# Designing a minibinder against Killer suppression protein HigA

The target is Killer suppression protein HigA, from the FCB group.

Target sequence: MKITYKNKKLEKSLTDDKELIKTYGELAKKIKQRVKELTEADSLLVISQLPALRLHPYKGNRIGEWSIDIKENWRIIFEIAQDPIPKQDGGGVNLLLITAIEVVSVEDPH

Starting binder: MELEELKEFLKRYSKLLEENKIKVSLKIDDDGNIMVTLKNGKASTFFIQDPEIDEDDAKEVEEVIYFFIKKIR

Folding the sequences together gives this model.
């Protein structure tokens, strides 16, 4: 997919091997796998087929944000970088047509 | 050594993959990570794996394999 990042610091922390290791330590290996999986996948549908990633949308005050699991409680949070957001019959997001996302954070929820 | 560790791990599933007519291909990227592609006719999936596979990686690989088998049935 086309991957953009909320800011340059976040981008470097996820795309530069030295910054990745420096920022995330032991998580760096798994984060690299997740970022490459996002990059190589043609759409979010492919991401939904990787069970360990537990792709899901957020609700409430985080509506518009999506999550995939790194490991343990750590997640990559992103938004769909397409406007309008492609919908399927019945009104849900059409994952096959989601081909561009923007990564907004890497976080460990409380 | 790195690629060989992943290949050795995948041998555990060779009978399962063969029984379900799943072809496995491996492609090394310029960072030394491996794209593993599973293919059955027109159905395919992939995942990215560090060549040094750990316990958590092993569980995830198994989950992808079984999920793909379930999908192609």
């Amino acid at each position: 997919m086309k991957i953009t990042y909320k800011n340059k610091k976040l981008e470097k922390s996820l795309t530069d091997d030295k910054e990745l290791i420096k920022t995330y330590g032991e998580l760096a290996k798994k984060i690299k796998q997740r970022v490459k999986e996002l990059t190589e996948a043609d759409s979010l549908l492919v991401i939904s087929q990787l069970p360990a990633l537990r792709l899901h949308p957020y609700k409430g005050n985080r509506i518009g944000e999506w999550s995939i699991d790194i490991k343990e409680n750590w997640r990559i949070i992103f938004e769909i970088a397409q406007d309008p957001i492609p919908k399927q019959d019945g009104g849900g997001v059409n994952l096959l047509l989601i081909t561009a996302i923007e990564v907004v954070s890497v976080e460990d929820p409380h | 050594m790195e690629l060989e560790e992943l290949k050795e791990f995948l041998k555990r599933y060779s009978k399962l993959l063969e029984e379900n007519k799943i072809k496995v291909s491996l492609k090394i990227d310029d960072d030394g990570n491996i794209m593993v592609t599973l293919k059955n006719g027109k159905a395919s999936t992939f995942f990215i794996q560090d060549p040094e596979i750990d316990e958590d990686d092993a569980k995830e690989v198994e989950e992808v394999i079984y999920f793909f088998i379930k999908k192609i049935r």

Every structure here was computed, and each verdict on binding comes from assessing those modelled interfaces, not from a measurement.

## Loop and strand contacts

Round 1 combined D50N and E63H in the binder, and the pair was predicted to diminish binding. N50 still lay against target K29 and H63 against target P51, but binder I48 lost its backbone hydrogen bond to target E37. Removing two acids near a lysine-rich surface may have hurt, though neither swap was tested alone.

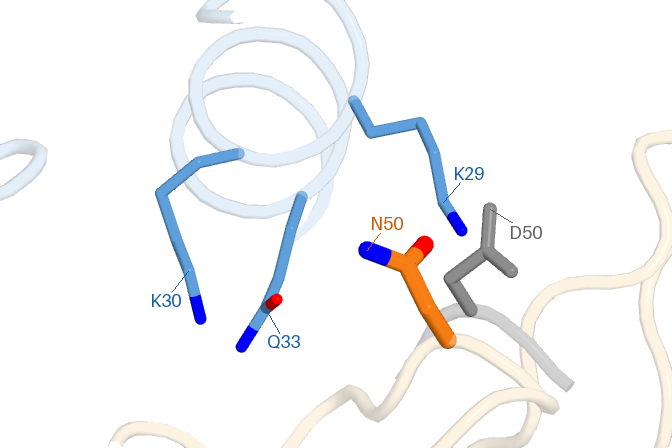
D50N near target K29, K30 and Q33, with the old side chain gray, the new one orange and target residues blue. Only one of the repeated predictions is pictured each time, with dashes for its possible hydrogen bonds; the text follows the consensus of the predictions, so the two can differ.

In round 2, N33L was predicted to boost binding greatly. On the binder's second strand, asparagine had rested on target K36, whereas leucine rested on target K32, and binder D50 gained a backbone hydrogen bond to target Q33. Leucine probably suited the hydrocarbon stem of a lysine better than a polar amide did. This design became the parent.

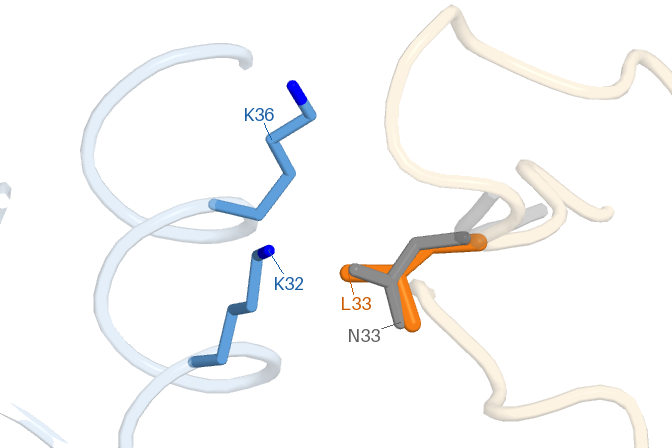
N33L beside target K32 and K36.

Round 3 tried I48V, which was predicted to be harmless but no help. On the third strand, valine kept isoleucine's packing against target K36 and E37 and the backbone hydrogen bond to E37. It gave up both the packing and the hydrogen bond with target Q33, apparently at little cost, and the parent stayed.

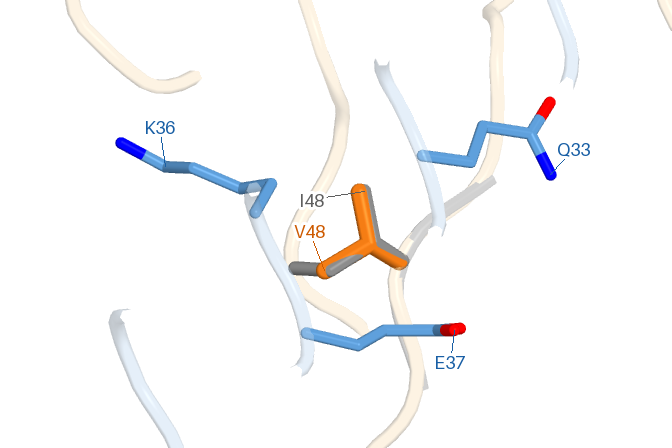
I48V with target Q33, K36 and E37.

## The third strand and second helix

F46Y, in round 4, was expected to make a weaker binder. Phenylalanine had lain across target E37, E40, A41 and V46. Tyrosine added hydrogen bonds to target E40 and D42 but packed only against A41 and V46, and binder I48 lost its hydrogen bond to target E37. Accommodating the hydroxyl may have cost more than the new bonds returned.

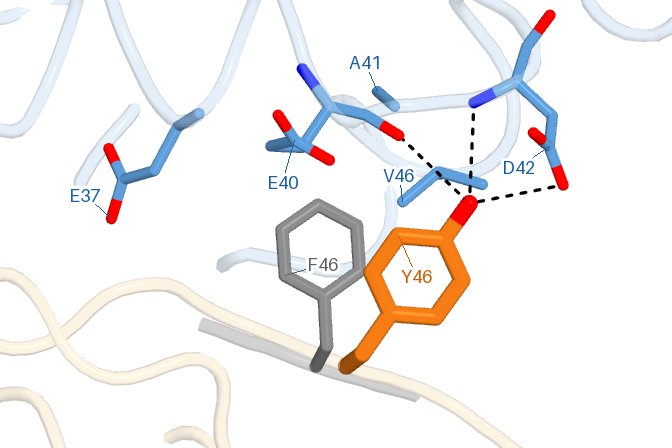
F46Y among target E37, E40, A41, D42 and V46.

Round 5 made F46L, with no real change in predicted binding. Of the ring's four partners, leucine reached only target V46, while neighbouring binder F47 settled against target L50. That may have compensated, suggesting that nonpolar contact mattered here more than the ring itself. The parent kept F46.

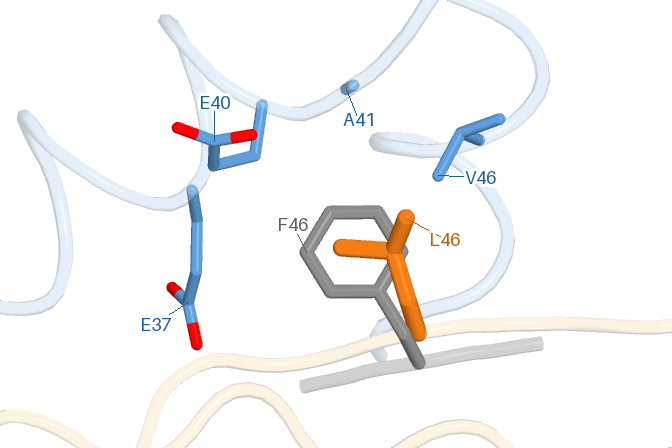
F46L with target E37, E40, A41 and V46.

Round 6 paired F47L with E63Y and was predicted to be very harmful. Binder position 47 only grazed the target before and after, and Y63 met target P51 as glutamate had. Yet the binder shifted, moving L33 from target K32 to K29 and Q33 and breaking the hydrogen bond between binder I48 and target E37. Either swap could have been responsible.

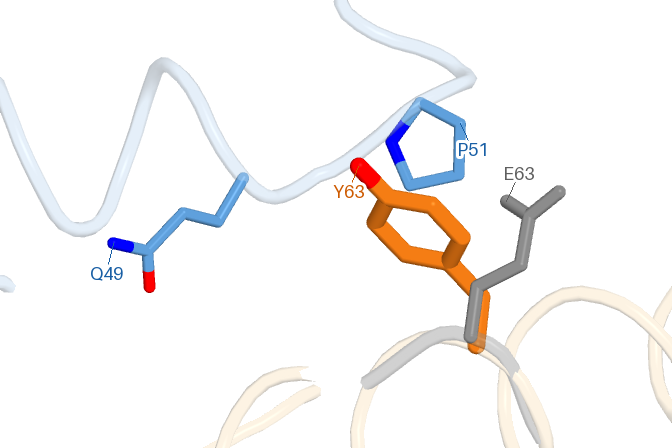
E63Y near target Q49 and P51, with the old binder laid onto the new pose.

In round 7, I48M left predicted binding about level and was not kept. Like valine, methionine held on to target K36 and E37 and let go of Q33, which binder L33 now touched. A longer, more flexible side chain seemed to offer no advantage.

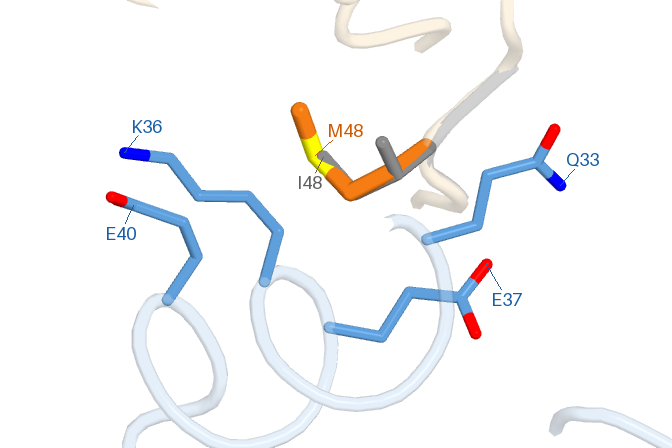
I48M with target Q33, K36, E37 and E40.

E60K followed in round 8 and was predicted to diminish binding sharply. On the second helix, glutamate had formed salt bridges with target K30 and R34 and rested against A52. With lysine, the binder could not be placed reliably, most likely because a positive charge now faced two positive target residues.

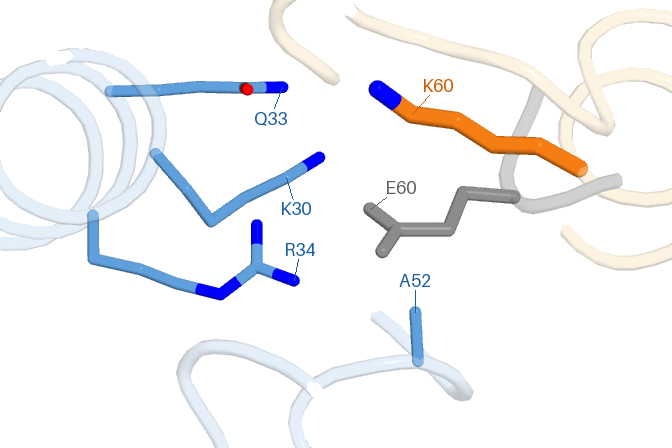
E60K near target K30, Q33, R34 and A52.

Round 9 introduced I48A, which was expected to give a stronger binder and became the parent. Alanine kept the contacts with target K36 and E37, including the backbone hydrogen bond, and lost those with Q33. Binder D31 traded its salt bridge with target K32 for a backbone hydrogen bond and packed against K36. Since valine and methionine had brought no gain, a much smaller side chain may have let the sheet sit more comfortably on the target helix.

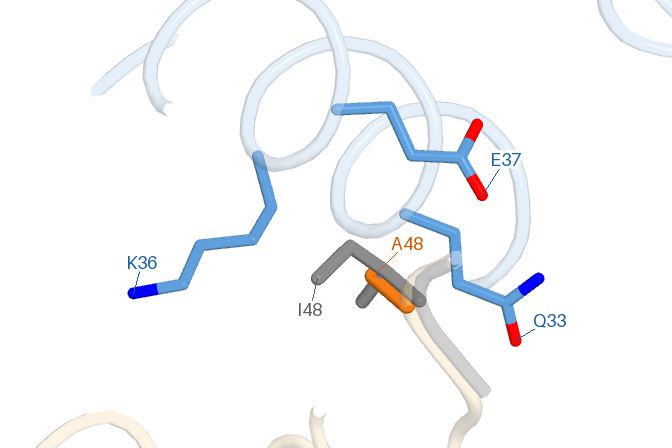
I48A facing target Q33, K36 and E37.

## The acids opposite the target's lysines

D29T, in round 10, was predicted to be neutral and was left out. Threonine on the binder's first strand still touched target K36 but could not form aspartate's salt bridge. That bridge appeared dispensable, perhaps because binder D31 also paired with K36.

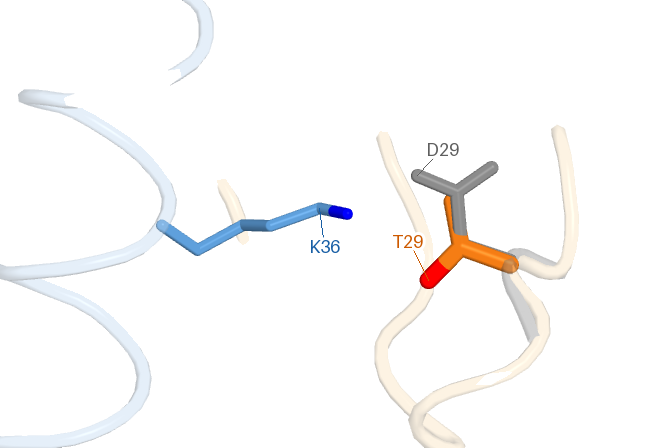
D29T beside target K36.

Round 11 put Q49L and D50L into the binder, and together they were predicted to be harmful. Position 49 remained marginal to target Q33. L50 kept aspartate's contacts with target K29 and Q33 and added packing on K32, while binder D31 lost its backbone hydrogen bond to K32. As in round 1, losing D50 accompanied a setback, but the second swap left the cause uncertain.

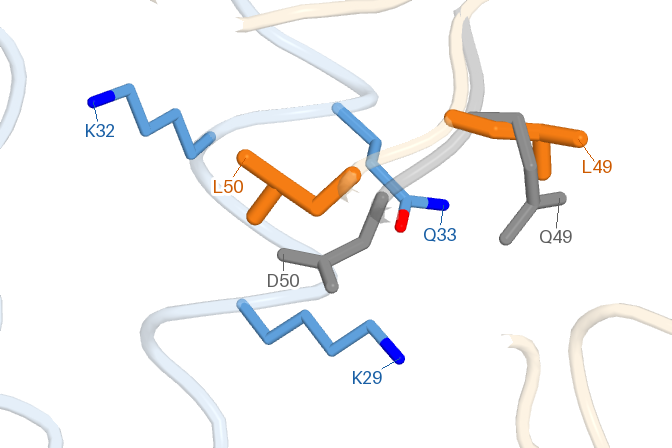
Q49L and D50L near target K29, K32 and Q33.

In round 12, D57E was predicted to diminish binding. Glutamate preserved the salt bridges to target K29 and K30, and added packing on K30 and a hydrogen bond to Q33. However, binder D56 lost its salt bridge to target K71, and binder E60 and D31 no longer packed against target K30 and K36, respectively. The extra length may have unsettled the surrounding contacts.

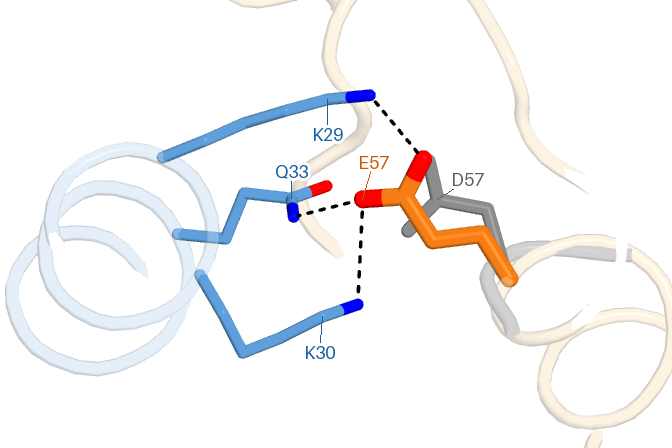
D57E with target K29, K30 and Q33.

## The first two strands and the supporting fold

Round 13 joined I28L with M35I and was predicted to boost binding, so both passed into the parent. Binder position 28 had no lasting target contact in either form. Methionine at 35 had touched target K36 and E40, isoleucine touched only K36, and binder Q49 gained a hydrogen bond to target Q33. Isoleucine's preference for strands could have steadied the sheet, but the credit belonged to the pair.

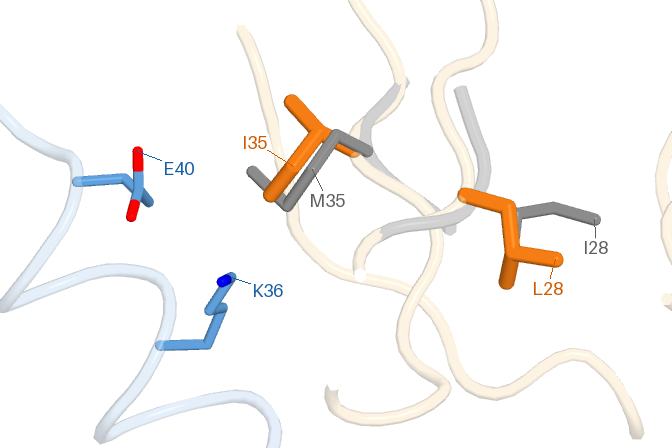
M35I and I28L, with target K36 and E40.

E5Q and D29T, tested together in round 14, made little predicted difference and were dropped. Binder position 5, on the first helix, stayed clear of the target. T29 gave up the salt bridge with target K36 but also removed a like charge near target E40, and these effects may have cancelled.

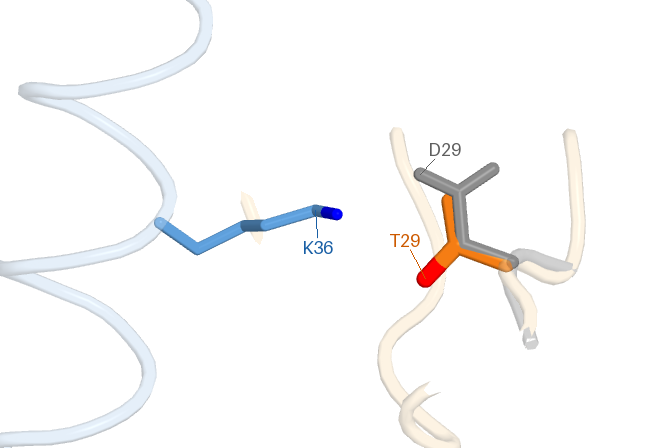
D29T next to target K36.

Round 15 tried I69V, which was predicted to be harmless without improving on the parent. Neither side chain at this second-helix position made steady contact with the target, and the fold apparently tolerated one carbon fewer.

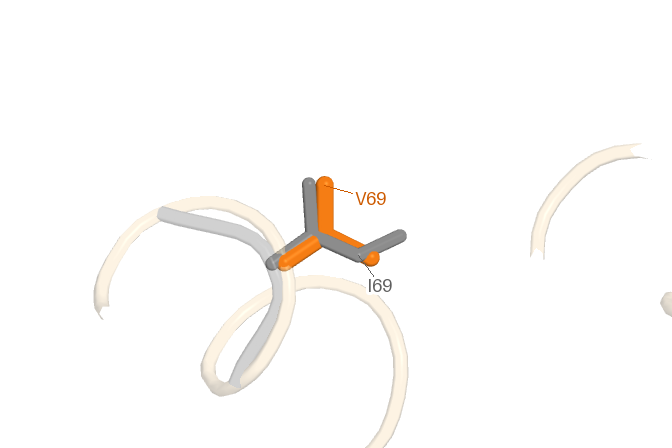
I69V, with no target residue close enough to draw.

With F9E in round 16, the design was expected to be a far weaker binder. Neither residue at this first-helix position engaged the target, yet binder D31, F46 and Q49 lost contacts with target K36, E37 and Q33, respectively. Phenylalanine plausibly belonged to the binder's core, where a charge would disturb the fold supporting the interface.

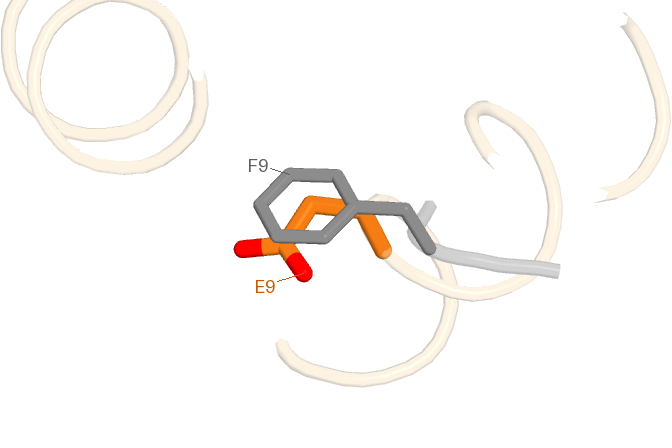
F9E, with no target residue near enough to show.

Round 17 applied D29T alone to the current parent, and predicted binding again held steady. Threonine still rested on target K36, with neither the salt bridge nor the repulsion from target E40, while binder D57 gained a hydrogen bond to target Q33. The parent kept its aspartate.

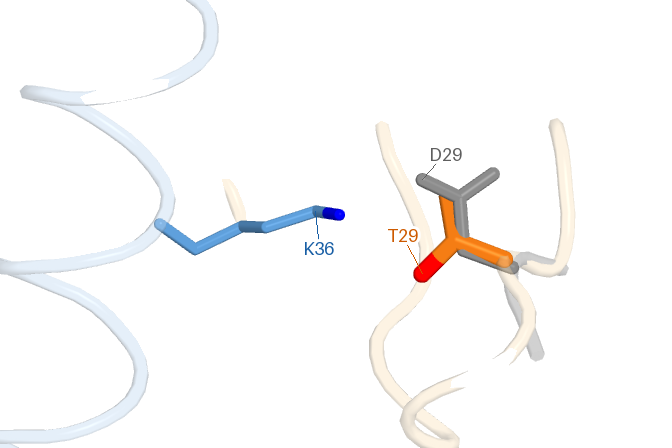
D29T against target K36.

## The interface as a whole

The best design came from round 13 and carried I28L, N33L, M35I and I48A. It was predicted to bind far more strongly than the starting binder, with a confidently modelled interface.

Final binder: MELEELKEFLKRYSKLLEENKIKVSLKLDDDGLIIVTLKNGKASTFFAQDPEIDEDDAKEVEEVIYFFIKKIR

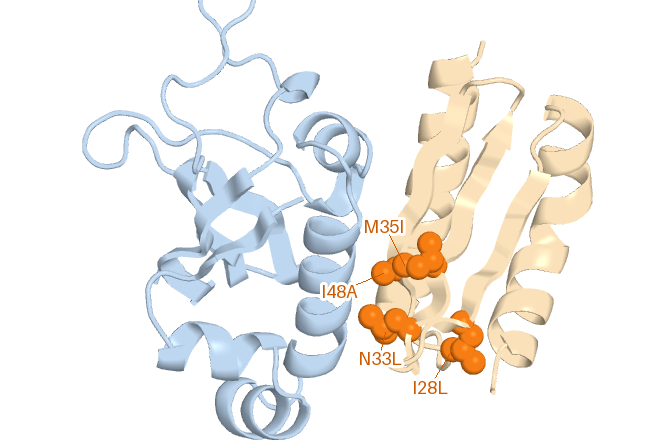
The final complex, with the target pale blue, the binder pale orange and side chains that differ from the start as orange spheres.

The predictions favor modest nonpolar side chains along the target helix bearing K32, Q33, K36 and E37. Leucine at binder position 33 gave the largest gain, alanine did best at 48, and isoleucine at 35 helped in combination with L28. Binder position 46 suited phenylalanine or leucine against target V46, but not tyrosine.

They also favor acids opposite the target's basic patch: binder E60 facing K30 and R34, and the short D57 facing K29 and K30. Binder D31, D54 and D56 supplied further salt bridges, and F67 covered target Q49 and P51, though none was tested by a swap. Binder D29 was replaceable by threonine, whereas the paired swaps that removed D50 or E63 all fared worse.

The changes to avoid, on these predictions, are a positive charge at binder position 60, a longer acid at 57 and a charge in place of F9. Extra hydrogen bonds were no guarantee of progress, since both Y46 and E57 added them while contacts elsewhere were lost.